Scientist: The target is an ArsR/SmtB family transcription factor from Thiolapillus sp.

Target sequence: MRDEHACVYYSINLTNNRADVEVRMSVGNFKKALFAQFARVAKALSNGHRLELLEFLVQSERSVDALAKLSGLSVANTSQHLQQLRQAGLVRSRKEGQKVIYRISGNDVPPLLNAVREVAERHLADVQQLIQSYLTVKDNLEPLPAEELL

Starting nanobody, numbered sequentially along the chain: QVQLVESGGGSVQAGGSLRLSCVASGDIFSIKQYGWFRQAPGKEREGVAALLTASGITYYADSVKGRFTVSLDNAKNTVYLQMNSLKPEDTALYYCAAIDLILSLYSMQRFASYWGQGTQVTVSA

Colleague: All the structures and binding outcomes here are computed predictions, not measurements.

Scientist: The first round makes I57L, Y59L and I102R. Is this variant predicted to hold onto the target as well as the starting template?

Colleague: No, far less well, and it has no reliable placement. In the template's CDR2, Ile57 rests against the target's Val58 and Pro110, while Tyr59 meets Asn114 and hydrogen-bonds to the Pro110 backbone. Leucine cannot make that bond. In CDR3, arginine puts a charge where Ile102 lay against the target's Glu55 and Gln59. Any of these changes could be responsible.

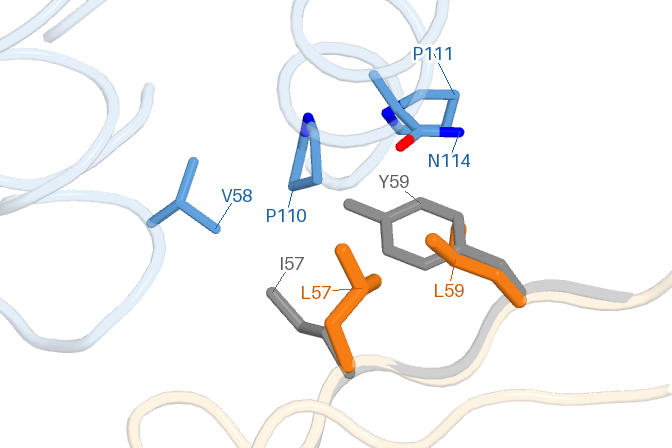
Y59L and I57L overlaid on the template's pose near target Val58, Pro110 and Asn114, with old side chains gray, new ones orange and target residues blue. These views use one predicted model apiece and draw its polar contacts as dashes; the text counts only contacts that most of the models share.

Scientist: Would I102F with S104K be a gain or a loss?

Colleague: A large predicted loss, with no dependable pose. The binder's Ser104 sits against the target's Glu118 and hydrogen-bonds to Glu121 through both backbone and side chain. Lysine might seem suited to those acids, but it may be too long for the spot. Phenylalanine also adds bulk at binder position 102.

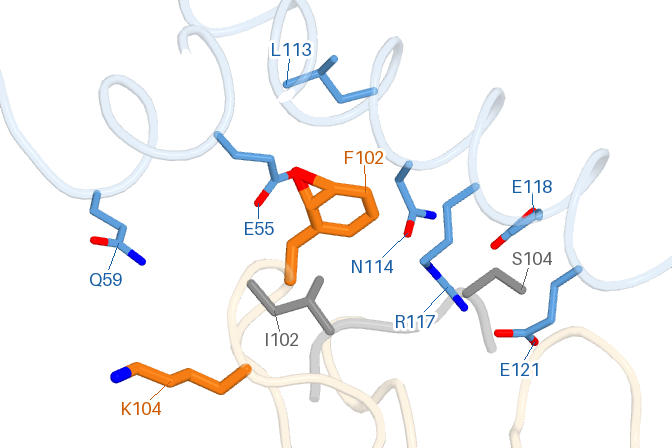
I102F and S104K near target Glu55, Gln59, Glu118 and Glu121.

Scientist: Is a variant with S104P and Y106R a stronger or weaker binder than the template?

Colleague: Much weaker, by prediction, and its position is uncertain. Proline has neither serine's hydroxyl nor a backbone NH to offer the target's Glu121. Arginine removes the binder's Tyr106 ring, which lay along the target's Glu118, Glu121 and Arg122.

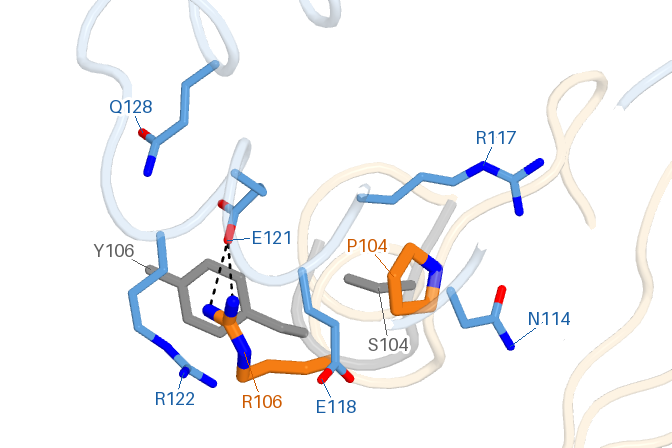
S104P and Y106R near target Glu118, Glu121 and Arg122.

Scientist: Compare the variant carrying S107A and R110K, both in CDR3, with the template. Which should bind more tightly?

Colleague: The variant is predicted to, so it becomes the template. The binder's Arg110 only grazed the target's Gln128, whereas lysine hydrogen-bonds to it. Ala107 gives up serine's hydrogen bond to the target's Glu121 but stays in contact, so that bond looks dispensable. The new lysine bond may explain the gain, though neither edit appears alone.

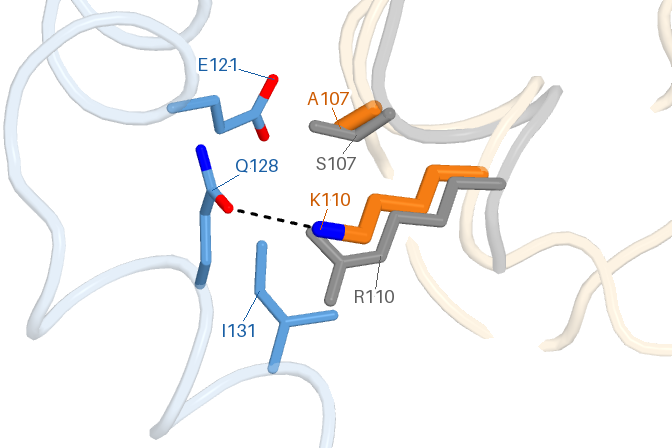
S107A and R110K with target Glu121, Gln128 and Ile131.

Scientist: With I99L, S104E and S113M, does the nanobody bind more tightly?

Colleague: No, predicted binding is far weaker, with no trustworthy pose. Glutamate at binder position 104 would face the target's Glu118 and Glu121, so repulsion is plausible. The other edits alter the binder near the target's Leu135, which Ile99 contacted and Ser113 only brushed.

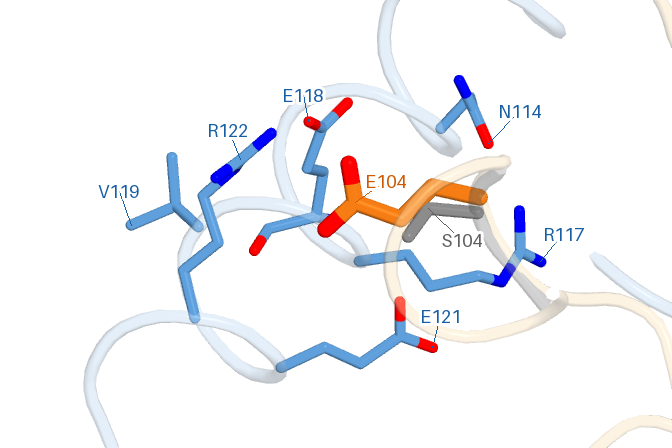
S104E overlaid on the template's pose near target Glu118 and Glu121.

Scientist: In which direction do A54Y and L101V push binding?

Colleague: Downward, in the prediction. The binder's Tyr54 makes fuller contact with the target's Gln59 than alanine did, and Val101 still reaches the target's Tyr134. However, the binder's Tyr59 loses its hydrogen bond to the target's Pro110 backbone. The bulky new ring may shift CDR2, or the shorter valine may fill its site less well.

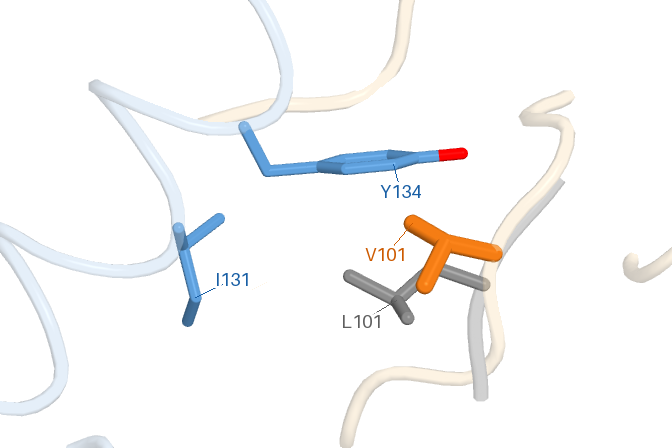
L101V beside target Ile131 and Tyr134.

Scientist: Does a variant with L101W and Y106F hold on as well as the template?

Colleague: No, it is predicted to hold far less well, and cannot be placed with confidence. Tryptophan is much larger than the binder's Leu101 and may not fit beside the target's Tyr134. Phenylalanine keeps the ring that faced the target's Glu118, Glu121 and Arg122. That makes tryptophan the likelier cause, though this round cannot separate them.

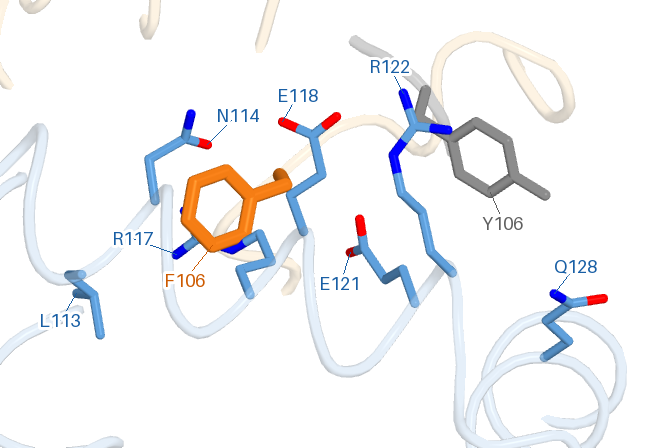
Y106F overlaid on the template's pose near target Glu118, Glu121 and Arg122.

Scientist: Would Y59W with S104A be a gain or a loss?

Colleague: A large computed loss, without a settled pose. Alanine is small, so crowding at binder position 104 is unlikely, but it lacks the hydroxyl that bonded to the target's Glu121. Tryptophan also puts a wider ring where the binder's Tyr59 met the target's Pro110 and Asn114.

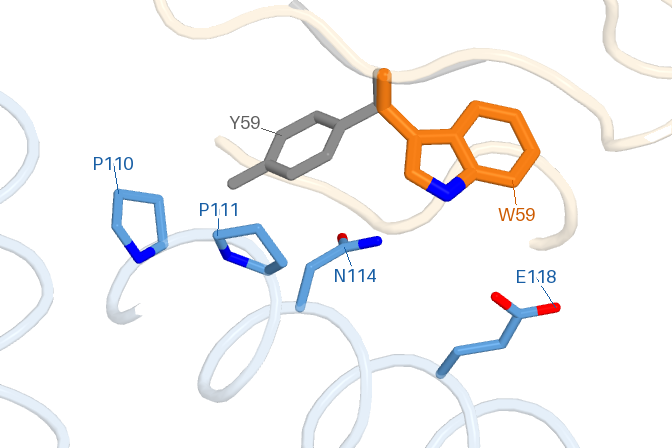
Y59W overlaid on the template's pose near target Pro110, Pro111 and Asn114.

Scientist: Do I99V, S104R and Y106R make a stronger or weaker binder?

Colleague: A much weaker one is predicted, and its placement is unclear. Valine trims the binder's side chain beside the target's Leu135, while the arginines replace the serine and ring facing the target's Glu118 and Glu121. Opposite charge apparently isn't enough there, perhaps because shape matters more and the target's own Arg122 is close.

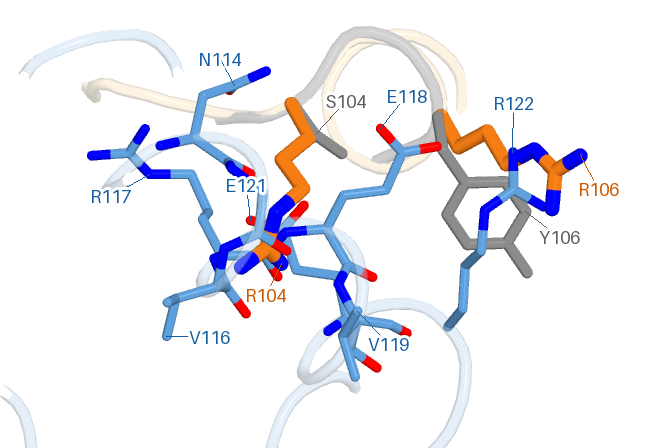
S104R and Y106R overlaid on the template's pose near target Glu118, Glu121 and Arg122.

Scientist: Which binds more tightly, the template or a variant with S55R, I57S and L103P?

Colleague: The template, by a wide predicted margin, and the variant has no convincing pose. Arginine adds bulk beside the target's Gln59, and serine removes a hydrophobic side chain from the target's Val58 and Pro110. Proline replaces the binder's Leu103 against the target's Ile131 and could distort CDR3 as well.

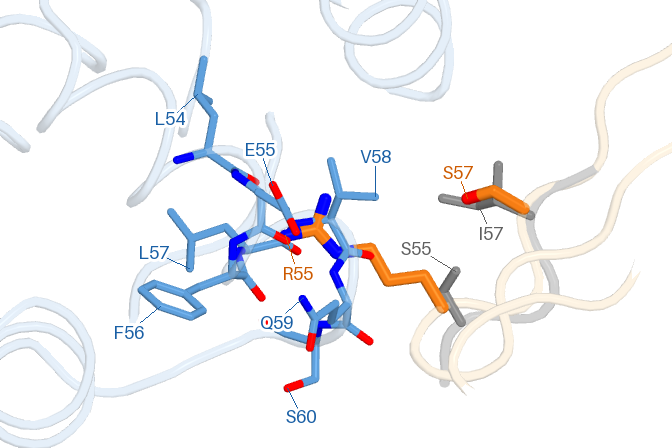
S55R and I57S overlaid on the template's pose near target Val58 and Gln59.

Scientist: Do I99V, L103I and Y106F together give tighter binding?

Colleague: No, predicted binding is essentially unchanged, so the template stays. The binder's Val99 still meets the target's Leu135, and Ile103 keeps the target's Ile131 while also reaching Glu121. The binder's Phe106 keeps the target's Glu121 and Arg122 but not Glu118, and the binder's Phe111 slips off Leu135. These conservative edits seem tolerated, which points suspicion at their partners in earlier rounds: the tryptophan and the arginines.

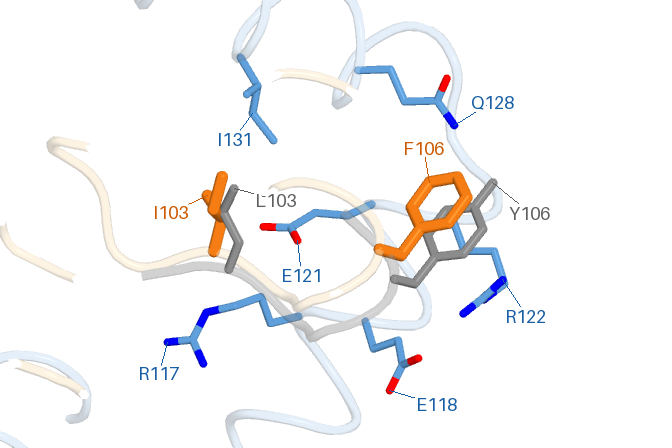
Y106F and L103I with target Glu118, Glu121, Arg122 and Ile131.

Scientist: Which way do Y59W and S104Y push binding?

Colleague: Sharply downward in the prediction, leaving no credible pose. Tyrosine has a hydroxyl, but probably holds it too far out to copy the bond from the binder's Ser104 to the target's Glu121. Tryptophan again replaces the binder's Tyr59 beside the target's Asn114, so the cause remains ambiguous.

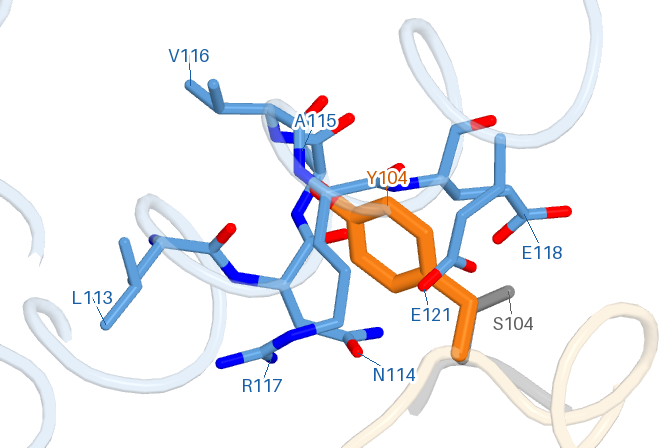
S104Y overlaid on the template's pose near target Asn114, Glu118 and Glu121.

Scientist: With D100W, L101V and Y106N, does the nanobody still hold on as well?

Colleague: No, its modelled hold is far poorer and its position unresolved. Tryptophan removes the salt bridge between the binder's Asp100 and the target's Lys138, and asparagine removes the ring beside the target's Arg122. L101V appeared earlier in a milder loss that kept its pose, so the other edits probably contribute.

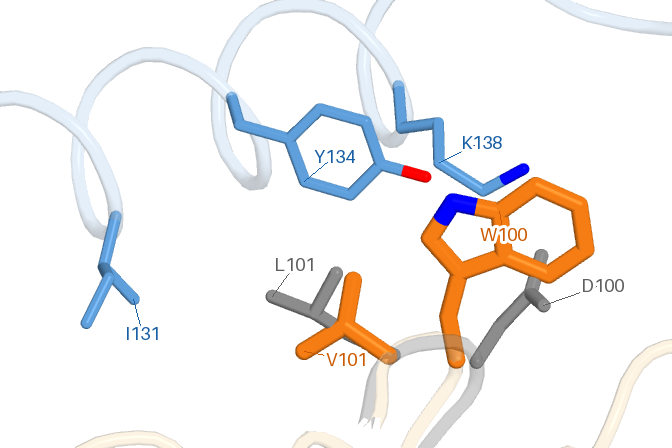
D100W and L101V overlaid on the template's pose near target Ile131, Tyr134 and Lys138.

Scientist: Would S55G, L101F and Y106F be a gain or a loss?

Colleague: A predicted gain, and this variant becomes the template. The binder's Leu101 rested on the target's Tyr134, while Phe101 spreads across Ile131, Tyr134 and Leu135, a hydrophobic patch well suited to a flat ring. The binder's Ser55 simply touched the target's Gln59, but Gly55 forms a backbone-to-backbone hydrogen bond with it, perhaps helped by glycine's flexibility. The binder's Phe106 keeps tyrosine's contacts. The changes at 55 and 101 are the likelier sources of the gain, but neither is isolated.

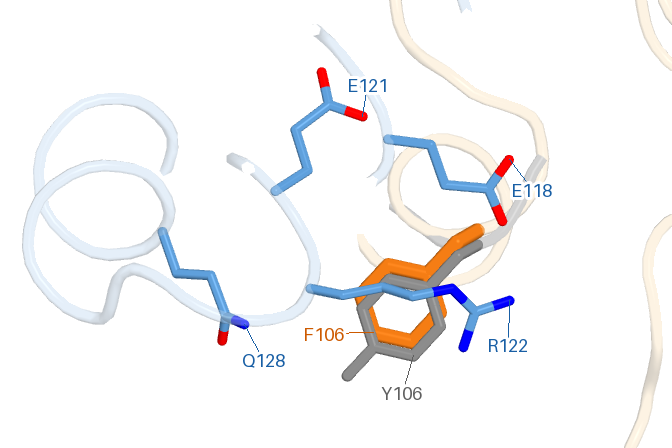
Y106F with target Glu118, Glu121, Arg122 and Gln128.

Scientist: Is a variant with L52F, Y59F and F106M stronger or weaker than this template?

Colleague: Far weaker, as predicted, despite some added contacts. The binder's Phe52 presses on the target's Val58, which leucine only skimmed. Phe59 meets the target's Pro110 as well as Asn114, where tyrosine in this template meets just Asn114. The binder's Asp100 also gains a hydrogen bond to the target's Tyr134.

On the other side, the binder's Met106 keeps only the target's Arg122, leaving Glu118 and Glu121, and Gly55 loses its backbone bond to the target's Gln59. Those losses may outweigh the additions.

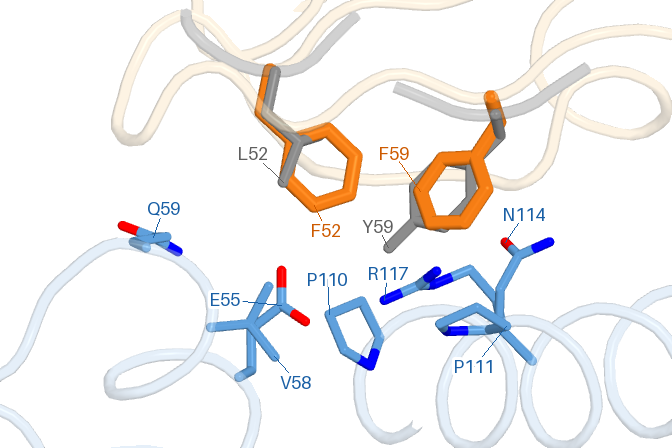
Y59F and L52F near target Val58, Gln59, Pro110 and Asn114.

Scientist: Compare a variant carrying L52I and I57S with the template. Which binds more tightly?

Colleague: The template is predicted to. The binder's Ile52 stays as marginal to the target's Val58 and Gln59 as leucine was. Ser57 hardly reaches the target's Val58 and Pro110, which isoleucine covered, so lost hydrophobic contact is a reasonable explanation. Farther away, the binder's Phe111 also loses touch with the target's Gln128.

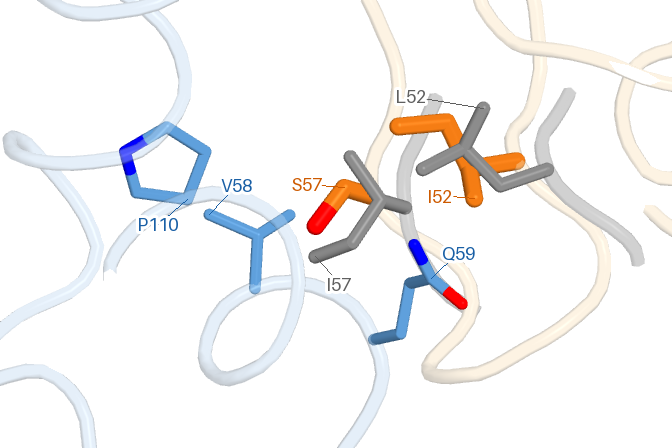
I57S and L52I with target Val58, Gln59 and Pro110.

Scientist: Which design comes out best overall?

Colleague: The one carrying S55G, L101F, Y106F, S107A and R110K. It is predicted to bind far better than the start, with moderate confidence in its interface.

Final sequence: QVQLVESGGGSVQAGGSLRLSCVASGDIFSIKQYGWFRQAPGKEREGVAALLTAGGITYYADSVKGRFTVSLDNAKNTVYLQMNSLKPEDTALYYCAAIDFILSLFAMQKFASYWGQGTQVTVSA

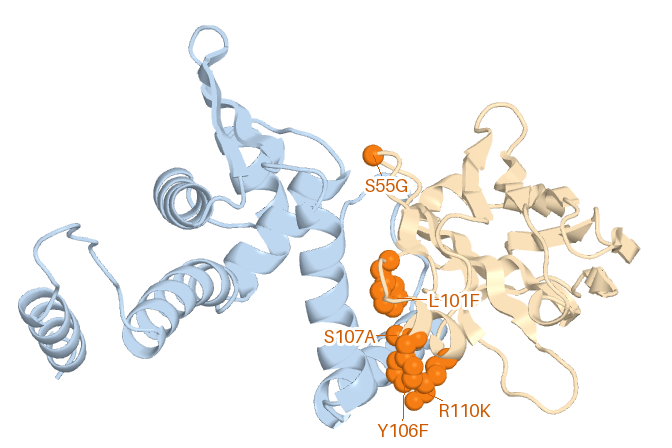
The whole final complex, with the target pale blue, the binder pale orange and side chains that differ from the start as orange spheres.

Scientist: What does this target want from a binder?

Colleague: The predictions favor a CDR3 that combines hydrophobic coverage with well-placed polar groups. The binder's Phe101, Leu103 and Phe111 cover the target's patch around Ile131, Tyr134 and Leu135, and Ile102 lies against the target's Glu55, Gln59 and Arg117. The binder's Asp100 pairs with the target's Lys138, and Lys110 bonds to the target's Gln128. Facing the target's Glu118 and Glu121, they favor serine at binder position 104, a phenylalanine or tyrosine ring at 106, and a small residue such as alanine at 107.

In CDR2, they favor glycine at 55 against the target's Gln59, isoleucine at 57 over its Val58 and Pro110, and tyrosine at 59 beside its Asn114.

They disfavor replacing the binder's Ser104, removing the ring at 106, shrinking 57 to serine, and putting tryptophan at 59, 100 or 101. Adding positive charge simply because the target has nearby glutamates also fares poorly. Every round combines edits, so these preferences are inferred from the pattern across variants.